# Nanobody design against a cyanobacterial type IV pilin-like protein

The target was a type IV pilin-like G/H family protein from Cyanophyceae, possibly a single domain of it.

Target sequence: MLKCGPVKQSAVEENIESINLAQEAHFSEKKSFANDFNKLGIRLQKQGDDYEYSTRATSSAAFSYGISQSKGLNSYVGAVFVVPATGVKSKAAATREMTTVTILCQANAPGAMKPVEPAYQNGEVACGSNTTEIYRYSP

Starting nanobody sequence: QVQLVESGGGLVQAEGSLRLSCLVSGDISGIRAMGWYRQAPGKQREFVARIFSNGALQYADSVRGRFTISKDNSKKTLYLQMGSLQPEDTAVYYCRLLDRESYWGQGTQVTVSS

Modelled complex:
């Protein structure tokens, strides 16, 4: 029972989620992130969508944007970070395994201003200034 | 509460086929993606395949052309048809559902002998 297609803000969240999950998968396989979401092999739901989408990557993170093209809609920024695996499994602690953490942040105000990117600092992933966390997850 | 139960794993010869099933129970109205991951001994869990809520499919390059993800909504079951299996496909395979949180099954062992 998959749900029906979402309203405008739900569609942008699903689209950013799709890009984030595709970047996670890209990293799992290639040990790098894609600088262009077209290389991720996904199709975005753009019908009736008032957002422009983009992604950028560093060696340790991917950032994905849904920039509002409407005065009444909030822009979004998501990220996938490479972080040390947490947990106290004896093997994991000994090997310094890496994993990913994914976060989605919504700009606090509507409009087309590009949101401040989430950050990974001091062992924590967090949304940037003037954005609010919608969700996060780890594989 | 959502629960996931994988089945269909086992021992198979190289070049063989297996079909994994993931039975989903509970409220699934908020699911955004469903998929399969695998973890080989001593390695991190890696992505295999997924279906997004908008119908898009995605495969890891290592399995593209050999594995097929599908679902049967009436049976609340996610499938992974695995063909042309090789020893490097040996792993515990996990079903994953994602809404606002991530749900994982307990995993099913797939072992491919040469």
């Amino acid at each position: 029972m998959l749900k029906c297609g979402p309203v405008k803000q739900s569609a942008v969240e699903e689209n950013i989620e799709s890009i984030n999950l595709a970047q996670e998968a890209h990293f799992s396989e290639k040990k790098s992130f894609a600088n262009d979401f077209n290389k991720l092999g996904i199709r975005l739901q753009k019908q009736g969508d008032d957002y422009e989408y983009s992604t950028r990557a560093t060696s340790s993170a991917a950032f994905s944007y849904g920039i509002s093209q409407s005065k009444g809609l909030n822009s979004y920024v998501g990220a996938v970070f490479v972080v040390p695996a947490t947990g106290v499994k004896s093997k994991a602690a000994a090997t310094r395994e890496m994993t990913t953490v994914t976060i989605l942040c919504q700009a606090n105000a509507p409009g087309a201003m590009k949101p401040v990117e989430p950050a990974y600092q001091n062992g924590e992933v967090a949304c940037g200034s003037n954005t609010t966390e919608i969700y996060r997850y780890s594989p | 509460q959502v629960q996931l139960v994988e089945s269909g794993g086992g021992l198979v010869q190289a070049e063989g086929s297996l079909r994994l099933s993931c039975l989903v129970s509970g409220d699934i109205s908020g699911i955004r993606a469903m998929g399969w991951y695998r973890q080989a001994p001593g390695k991190q869990r890696e992505f295999v395949a997924r279906i997004f809520s908008n119908g898009a499919l995605q495969y890891a390059d290592s399995v593209r052309g050999r594995f097929t993800i599908s679902k049967d909504n009436s049976k609340k079951t996610l499938y992974l048809q695995m063909g042309s299996l090789q020893p490097e496909d040996t792993a515990v395979y996990y079903c994953r559902l994602l809404d606002r949180e991530s749900y994982w099954g307990q995993g099913t062992q797939v072992t491919v002998s040469s």

Residues are numbered sequentially along each chain, not by an antibody scheme. All structures and binding outcomes here were predicted computationally, and none was measured in an assay.

The site ran along a target helix on which Leu21, Ala22 and Ala25 formed a nonpolar patch among the acidic Glu14, Glu17, Glu24 and Glu29. It extended to the target's C-terminal segment around Tyr137. In the starting model, the binder's CDR2 and CDR3 met over target Leu21, its arginines paired with glutamates, and its framework covered the helix farther along.

## 1. F52N+Q58V

Relative to the running best, then the starting design, F52N+Q58V weakened the predicted association with the target. In the binder's CDR2, Phe52 had rested against target Ser18, Leu21 and Ile42, and Gln58 against target Ala22. The variant could not be placed reliably, so its contacts were unknown. A polar asparagine may have covered Leu21 poorly, but neither mutation was tested alone. Both were dropped.

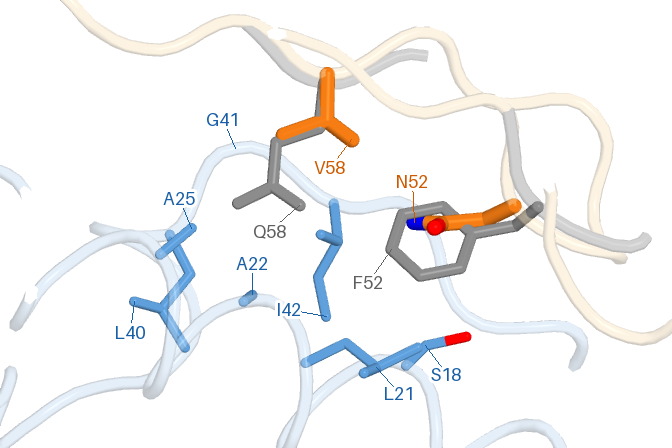
F52N+Q58V laid onto the earlier design's pose, with old side chains gray, new ones orange, and target Ser18, Leu21, Ala22, Ala25 and Ile42 blue. These views use one predicted model apiece and draw its polar contacts as dashes; the description keeps to bonds found in a majority of the models.

## 2. I28Q

When I28Q was applied, binding was expected to persist about unchanged. Neither isoleucine nor glutamine at this CDR1 position touched the target consistently, which may explain the tolerance. Elsewhere, binder Arg50 lost its packing against target Leu21, and binder Asp61 lost both a backbone hydrogen bond and a close like-charge approach to target Glu29. Ile28 was retained.

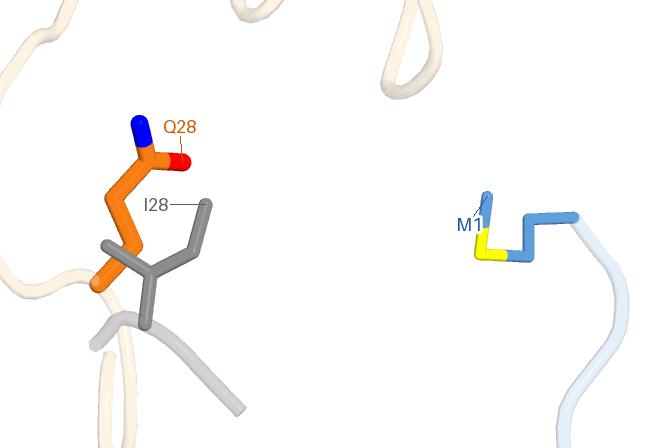
I28Q, shown with target Met1.

## 3. S102R

Where S102R was made, the binder's predicted affinity slipped. Ser102 in CDR3 had only grazed target Ser138, and the variant gave no trustworthy pose. A long, charged arginine might have been hard to fit beside the target's C-terminal segment, though no contacts were available to support that reading. The serine stayed.

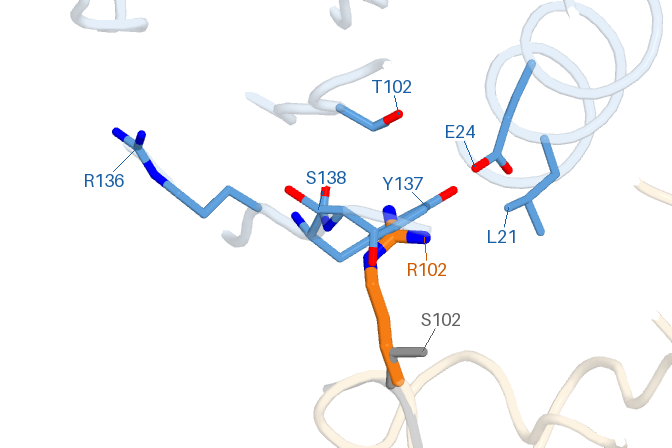
S102R laid onto the earlier design's pose, with target Leu21, Glu24, Arg136, Tyr137 and Ser138.

## 4. M34A

M34A versus the running best came out about equivalent in predicted binding. Neither methionine nor alanine at this CDR1 position made a lasting target contact, so shortening the side chain apparently took little from the interface. The mutation was not kept.

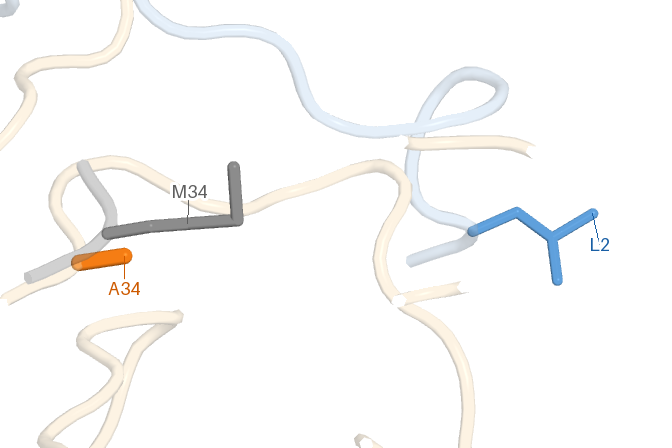
M34A, shown with target Leu2.

## 5. D99S

The D99S variant was compared with the running best, and its predicted binding was judged about equivalent. Asp99 in CDR3 had no regular partner on the target, consistent with its charge mattering little. The variant's pose was uncertain, so the serine's role could not be read. The starting design remained the running best.

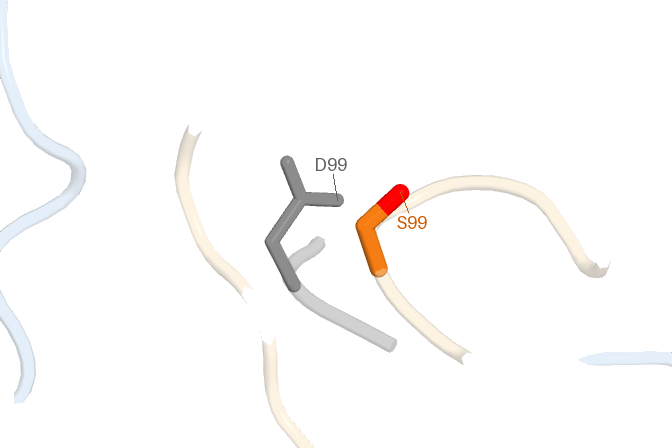
D99S, with no target residue near enough to be drawn.

## 6. F52I

Relative to the running best, F52I greatly strengthened the predicted association. Ile52 in CDR2 kept the phenylalanine's packing against target Ser18 and Leu21 but no longer reached Ile42. The binder shifted: its Arg32 now lay against target Tyr137, its Tyr37 packed against target Glu24, and its Arg96 hydrogen-bonded to the backbone of target Ser138.

Trading an aromatic ring for a smaller, branched side chain plausibly let the binder settle into a better overall fit while still covering Leu21. This variant became the running best.

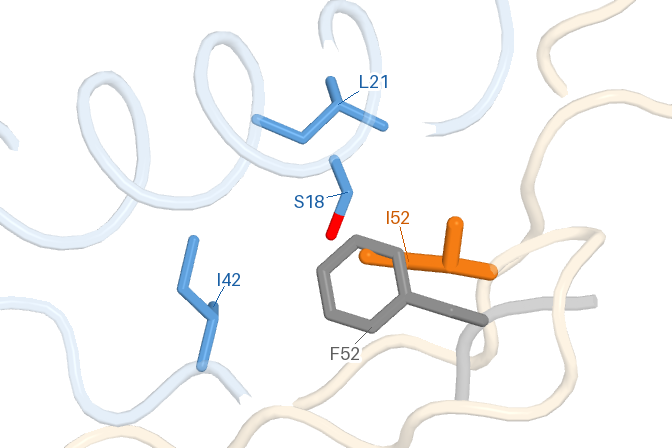
F52I, shown with target Ser18, Leu21 and Ile42.

## 7. I52T+D99S

When I52T+D99S was applied, binding to the target was predicted to strengthen. Binder Thr52 stayed against target Leu21 but gave up Ser18. In CDR3, Asp99 had only brushed target Tyr137, whereas Ser99 formed a backbone-to-backbone hydrogen bond with target Ser138. Binder Ser53 also gained a hydrogen bond to target Glu17, binder Asn73 met target Met1, and binder Arg100 formed a salt bridge with target Glu133. Binder Tyr37 lost its packing against target Glu24.

Threonine preserved isoleucine's branching in a smaller side chain, and serine may have eased the approach of the CDR3 backbone. D99S alone had been neutral, but that was before the pose shifted, so the credit could not be divided. Both mutations were carried forward.

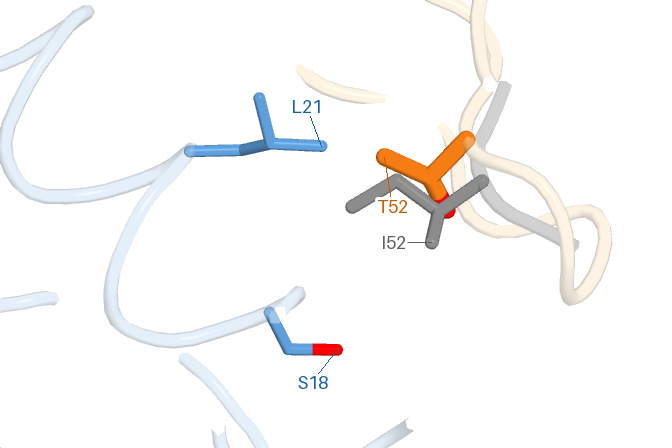
I52T, shown with target Ser18 and Leu21.

## 8. A33L

Where A33L was made, predicted affinity fell sharply. Ala33 in CDR1 had made glancing contact with target Leu21, and the leucine variant had no dependable pose. Although leucine suits a nonpolar neighbor chemically, the gap was probably too shallow for its length. The mutation was discarded.

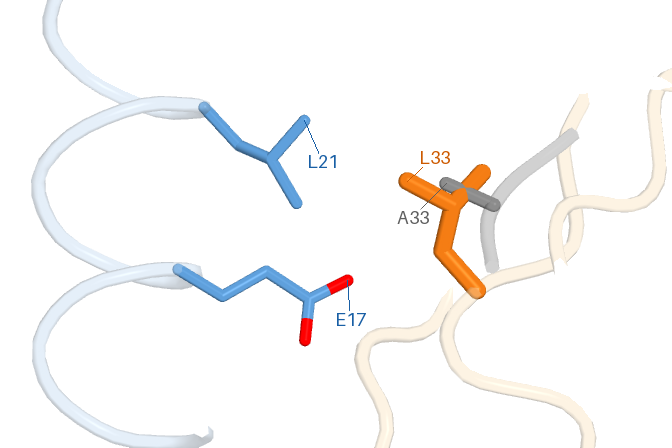
A33L, shown with target Glu17 and Leu21.

## 9. S99W

S99W versus the running best came out weaker in predicted binding. The backbone hydrogen bond from binder Ser99 to target Ser138 disappeared, and Trp99 found no stable contact. In the shifted pose, binder Leu98 gained packing against target Leu21, but binder Met34, Ser53 and Asn73 lost their respective contacts with target Leu2, Glu17 and Met1. The bulky indole may have kept CDR3 from lying along the target's C-terminal backbone. Ser99 stayed.

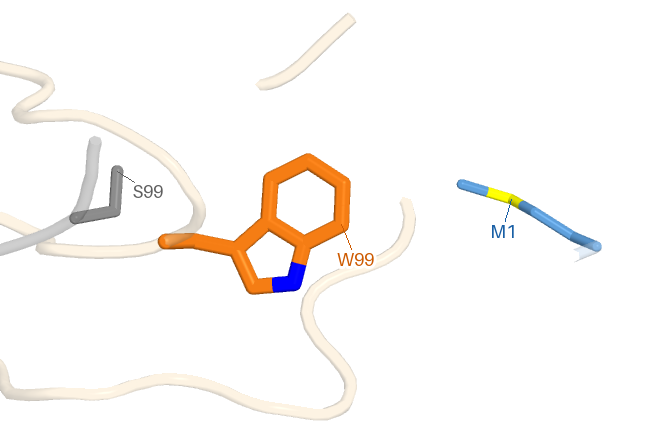
S99W, with the old binder laid onto the new pose and target Met1 drawn.

## 10. I28T

The I28T variant was set against the running best, and its modelled binding was judged about the same. Ile28 in CDR1 had by now come to rest against target Leu2, while Thr28 only skimmed target Met1 and Lys3. Binder Asn54 gained packing against target Glu14. Together with I28Q, this suggested that position 28 contributed little. The running best was unchanged.

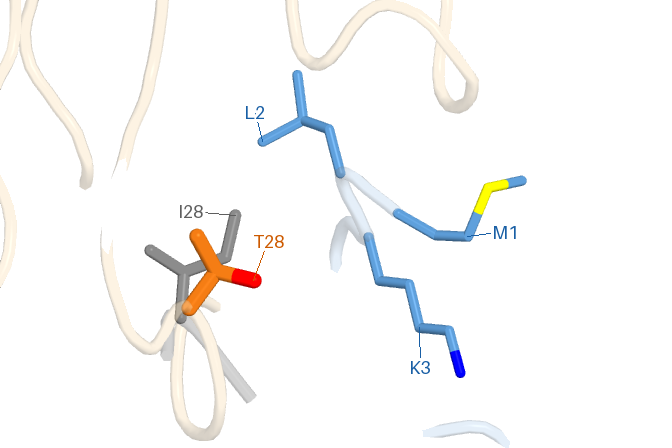
I28T, shown with target Met1, Leu2 and Lys3.

## 11. R96Q

Relative to the running best, R96Q weakened the computed association. Arg96 in CDR3 had hydrogen-bonded to the backbone of target Ser138, whereas Gln96 held no persistent contact. Binder Arg32, Ser53 and Asp61 also lost contacts with target Tyr137, Glu17 and Glu29, respectively.

Binder Asn54 and Gln58 gained hydrogen bonds to target Ser18, and Gln58 packed against target Ala22, but these did not compensate. Glutamine probably lacked the reach and positive charge suited to this spot near target Glu24. Arg96 was retained.

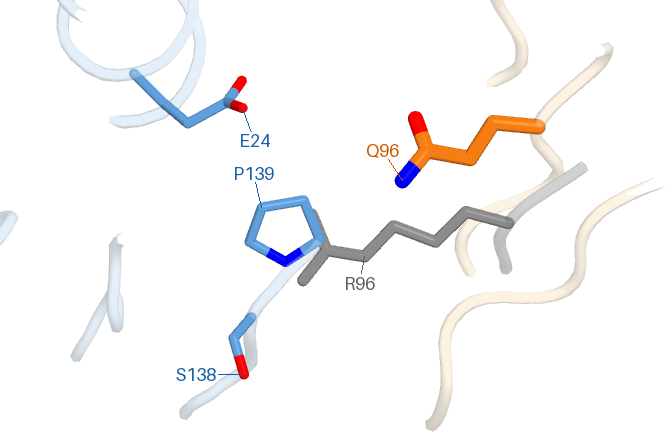
R96Q, shown with target Glu24, Ser138 and Pro139.

## 12. Q58L+S99F

When Q58L+S99F was applied, binding was expected to weaken greatly. In CDR2, Gln58 had lightly touched target Ser18, Leu21 and Ala22, and Leu58 settled against Ala22. In CDR3, Phe99 lost the serine's backbone bond to target Ser138 and only grazed Tyr137. Binder Leu98 gained packing against target Leu21, and binder Ser102 bonded to the Ser138 backbone, but binder Met34, Ser53 and Asn73 lost the same contacts as with S99W.

That resemblance pointed to aromatic bulk at position 99 as a liability, although Q58L could also have contributed. Neither mutation was kept.

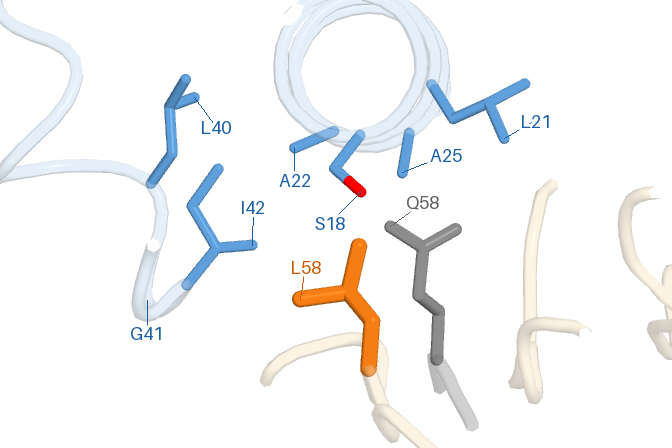
Q58L, shown with target Ser18, Leu21, Ala22, Ala25 and Ile42.

## 13. A33P

Where A33P was made, predicted affinity climbed. Ala33 in CDR1 had scarcely reached target Leu21, whereas Pro33 nestled against target Glu17, Leu21 and Tyr137. The pose shifted, adding a hydrogen bond from the binder's Ser53 backbone to target Glu17, packing between binder Asn54 and target Glu14, and a hydrogen bond from binder Gln58 to the target's Ser18 backbone. Binder Arg32 lost its salt bridge with target Glu17 and its packing against target Tyr135 and Tyr137.

Proline's compact ring plausibly filled a space that alanine left open and leucine overfilled, and it may also have stiffened the loop. This variant became the running best.

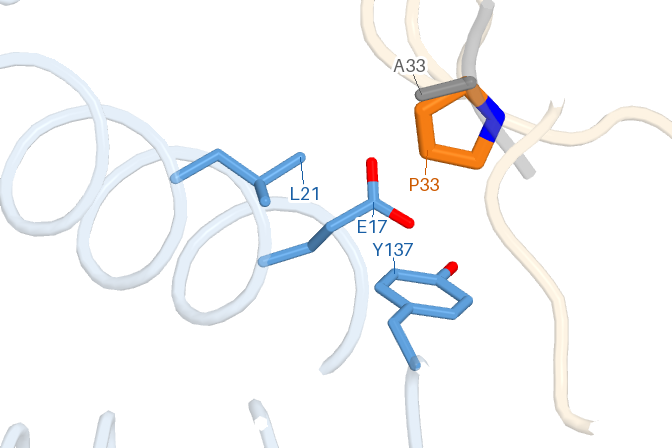
A33P, shown with target Glu17, Leu21 and Tyr137.

## 14. L98D+R100Q

L98D+R100Q versus the running best came out far weaker in predicted binding. In CDR3, Leu98 had lain against target Leu21 and Tyr137. Binder Arg100 had formed a salt bridge with target Glu133, packed against target Arg136 despite their like charges, and bonded through its backbone to target Ser138.

No reliable pose emerged. Aspartate probably suited the nonpolar patch poorly, and glutamine could not form a salt bridge, but their separate costs were unresolved. Both were dropped.

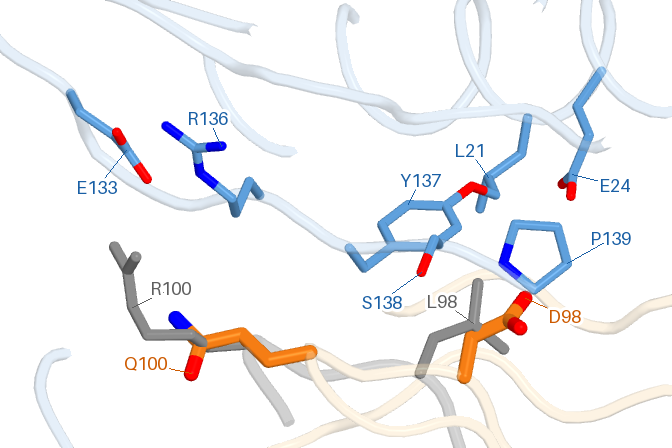
L98D+R100Q, shown with target Leu21, Glu24, Glu133, Arg136, Tyr137 and Ser138.

## 15. P33K+S53R

The P33K+S53R variant was compared with the running best, and its predicted binding was judged far worse. Binder Pro33 had fitted against target Glu17, Leu21 and Tyr137, while Ser53 in CDR2 had bonded to Glu17 through both backbone and side chain. The variant's placement was too uncertain to interpret. Positive charges might seem suited to an acidic helix, but these long side chains probably did not fit where small ones had. Neither mutation was isolated, and neither was kept.

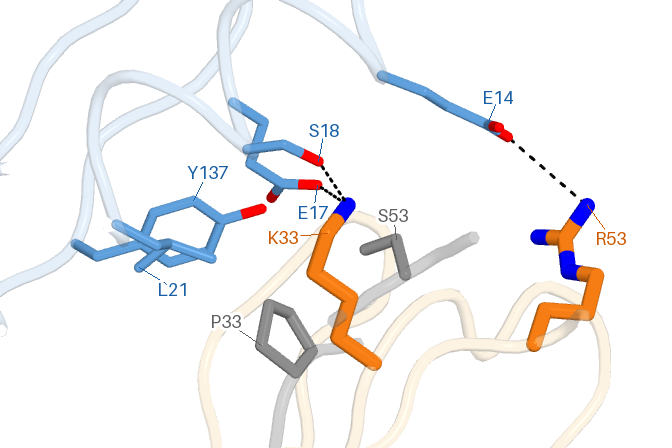
P33K+S53R, shown with target Glu14, Glu17, Ser18, Leu21 and Tyr137.

## 16. R100W

Relative to the running best, R100W greatly weakened the predicted association. Trp100 in CDR3 only brushed target Arg136 and Ser138, without the arginine's salt bridge to Glu133 or backbone bond to Ser138. As the binder moved, its Arg96 lost a salt bridge with target Glu24, and its Ser99 lost the backbone bond to target Ser138. New contacts from binder Ser53 and Asn54 to target Glu14 and Asn15, respectively, did not offset this. Arg100 appeared to anchor CDR3, though lost charge and added bulk could both have mattered. It was retained.

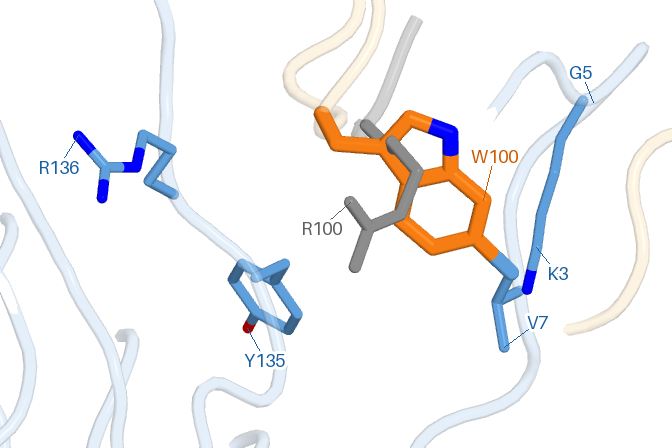
R100W, with the old binder laid onto the new pose and target Lys3, Gly5, Val7, Tyr135 and Arg136 drawn.

## The overall best design

The best design was variant 13, which carried A33P+F52T+D99S relative to the start. Its predicted binding was far better than the starting design's, and its interface was modelled with confidence.

Final sequence: QVQLVESGGGLVQAEGSLRLSCLVSGDISGIRPMGWYRQAPGKQREFVARITSNGALQYADSVRGRFTISKDNSKKTLYLQMGSLQPEDTAVYYCRLLSRESYWGQGTQVTVSS

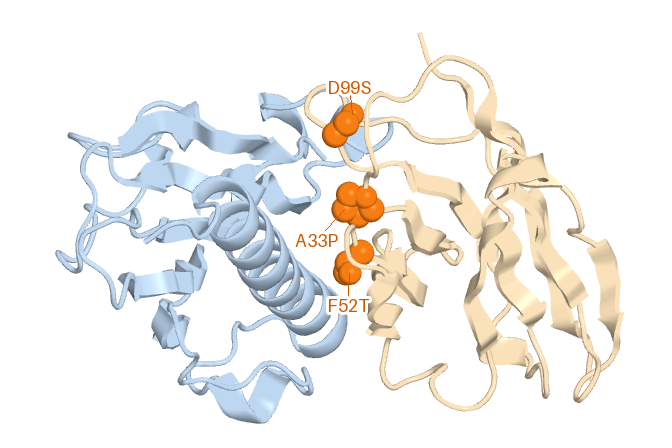
The whole final complex, with the target pale blue, the binder pale orange, and side chains that differ from the start as orange spheres.

## What this target wants from a binder

The predictions favored compact side chains around target Leu21: proline at binder position 33 and a branched residue smaller than phenylalanine at 52, either isoleucine or, alongside Ser99, threonine. Binder Leu98 and Arg50 completed that packing, while the small, polar Ser53 bonded to target Glu17 and Gln58 to the backbone of target Ser18.

In CDR3, they favored Arg96 and Arg100, paired with target Glu24 and Glu133, and a small residue at 99 whose backbone could meet target Ser138. The binder's framework residues Tyr37, Gln44, Phe47, Asp61 and Ser62 also supported the modelled interface but were never varied. Binder positions 28 and 34 tolerated the mutations tried.

The predictions disfavored leucine at binder position 33, aromatics at 99, arginine at 102, and the replacements tried for Arg96 and Arg100. Evidence against Asn52, nonpolar residues at 58, Asp98, and long basic residues at 33 and 53 came only from paired mutations. Overall, they favored a close fit over the helix with the CDR3 salt bridges preserved, rather than added bulk or extra charge.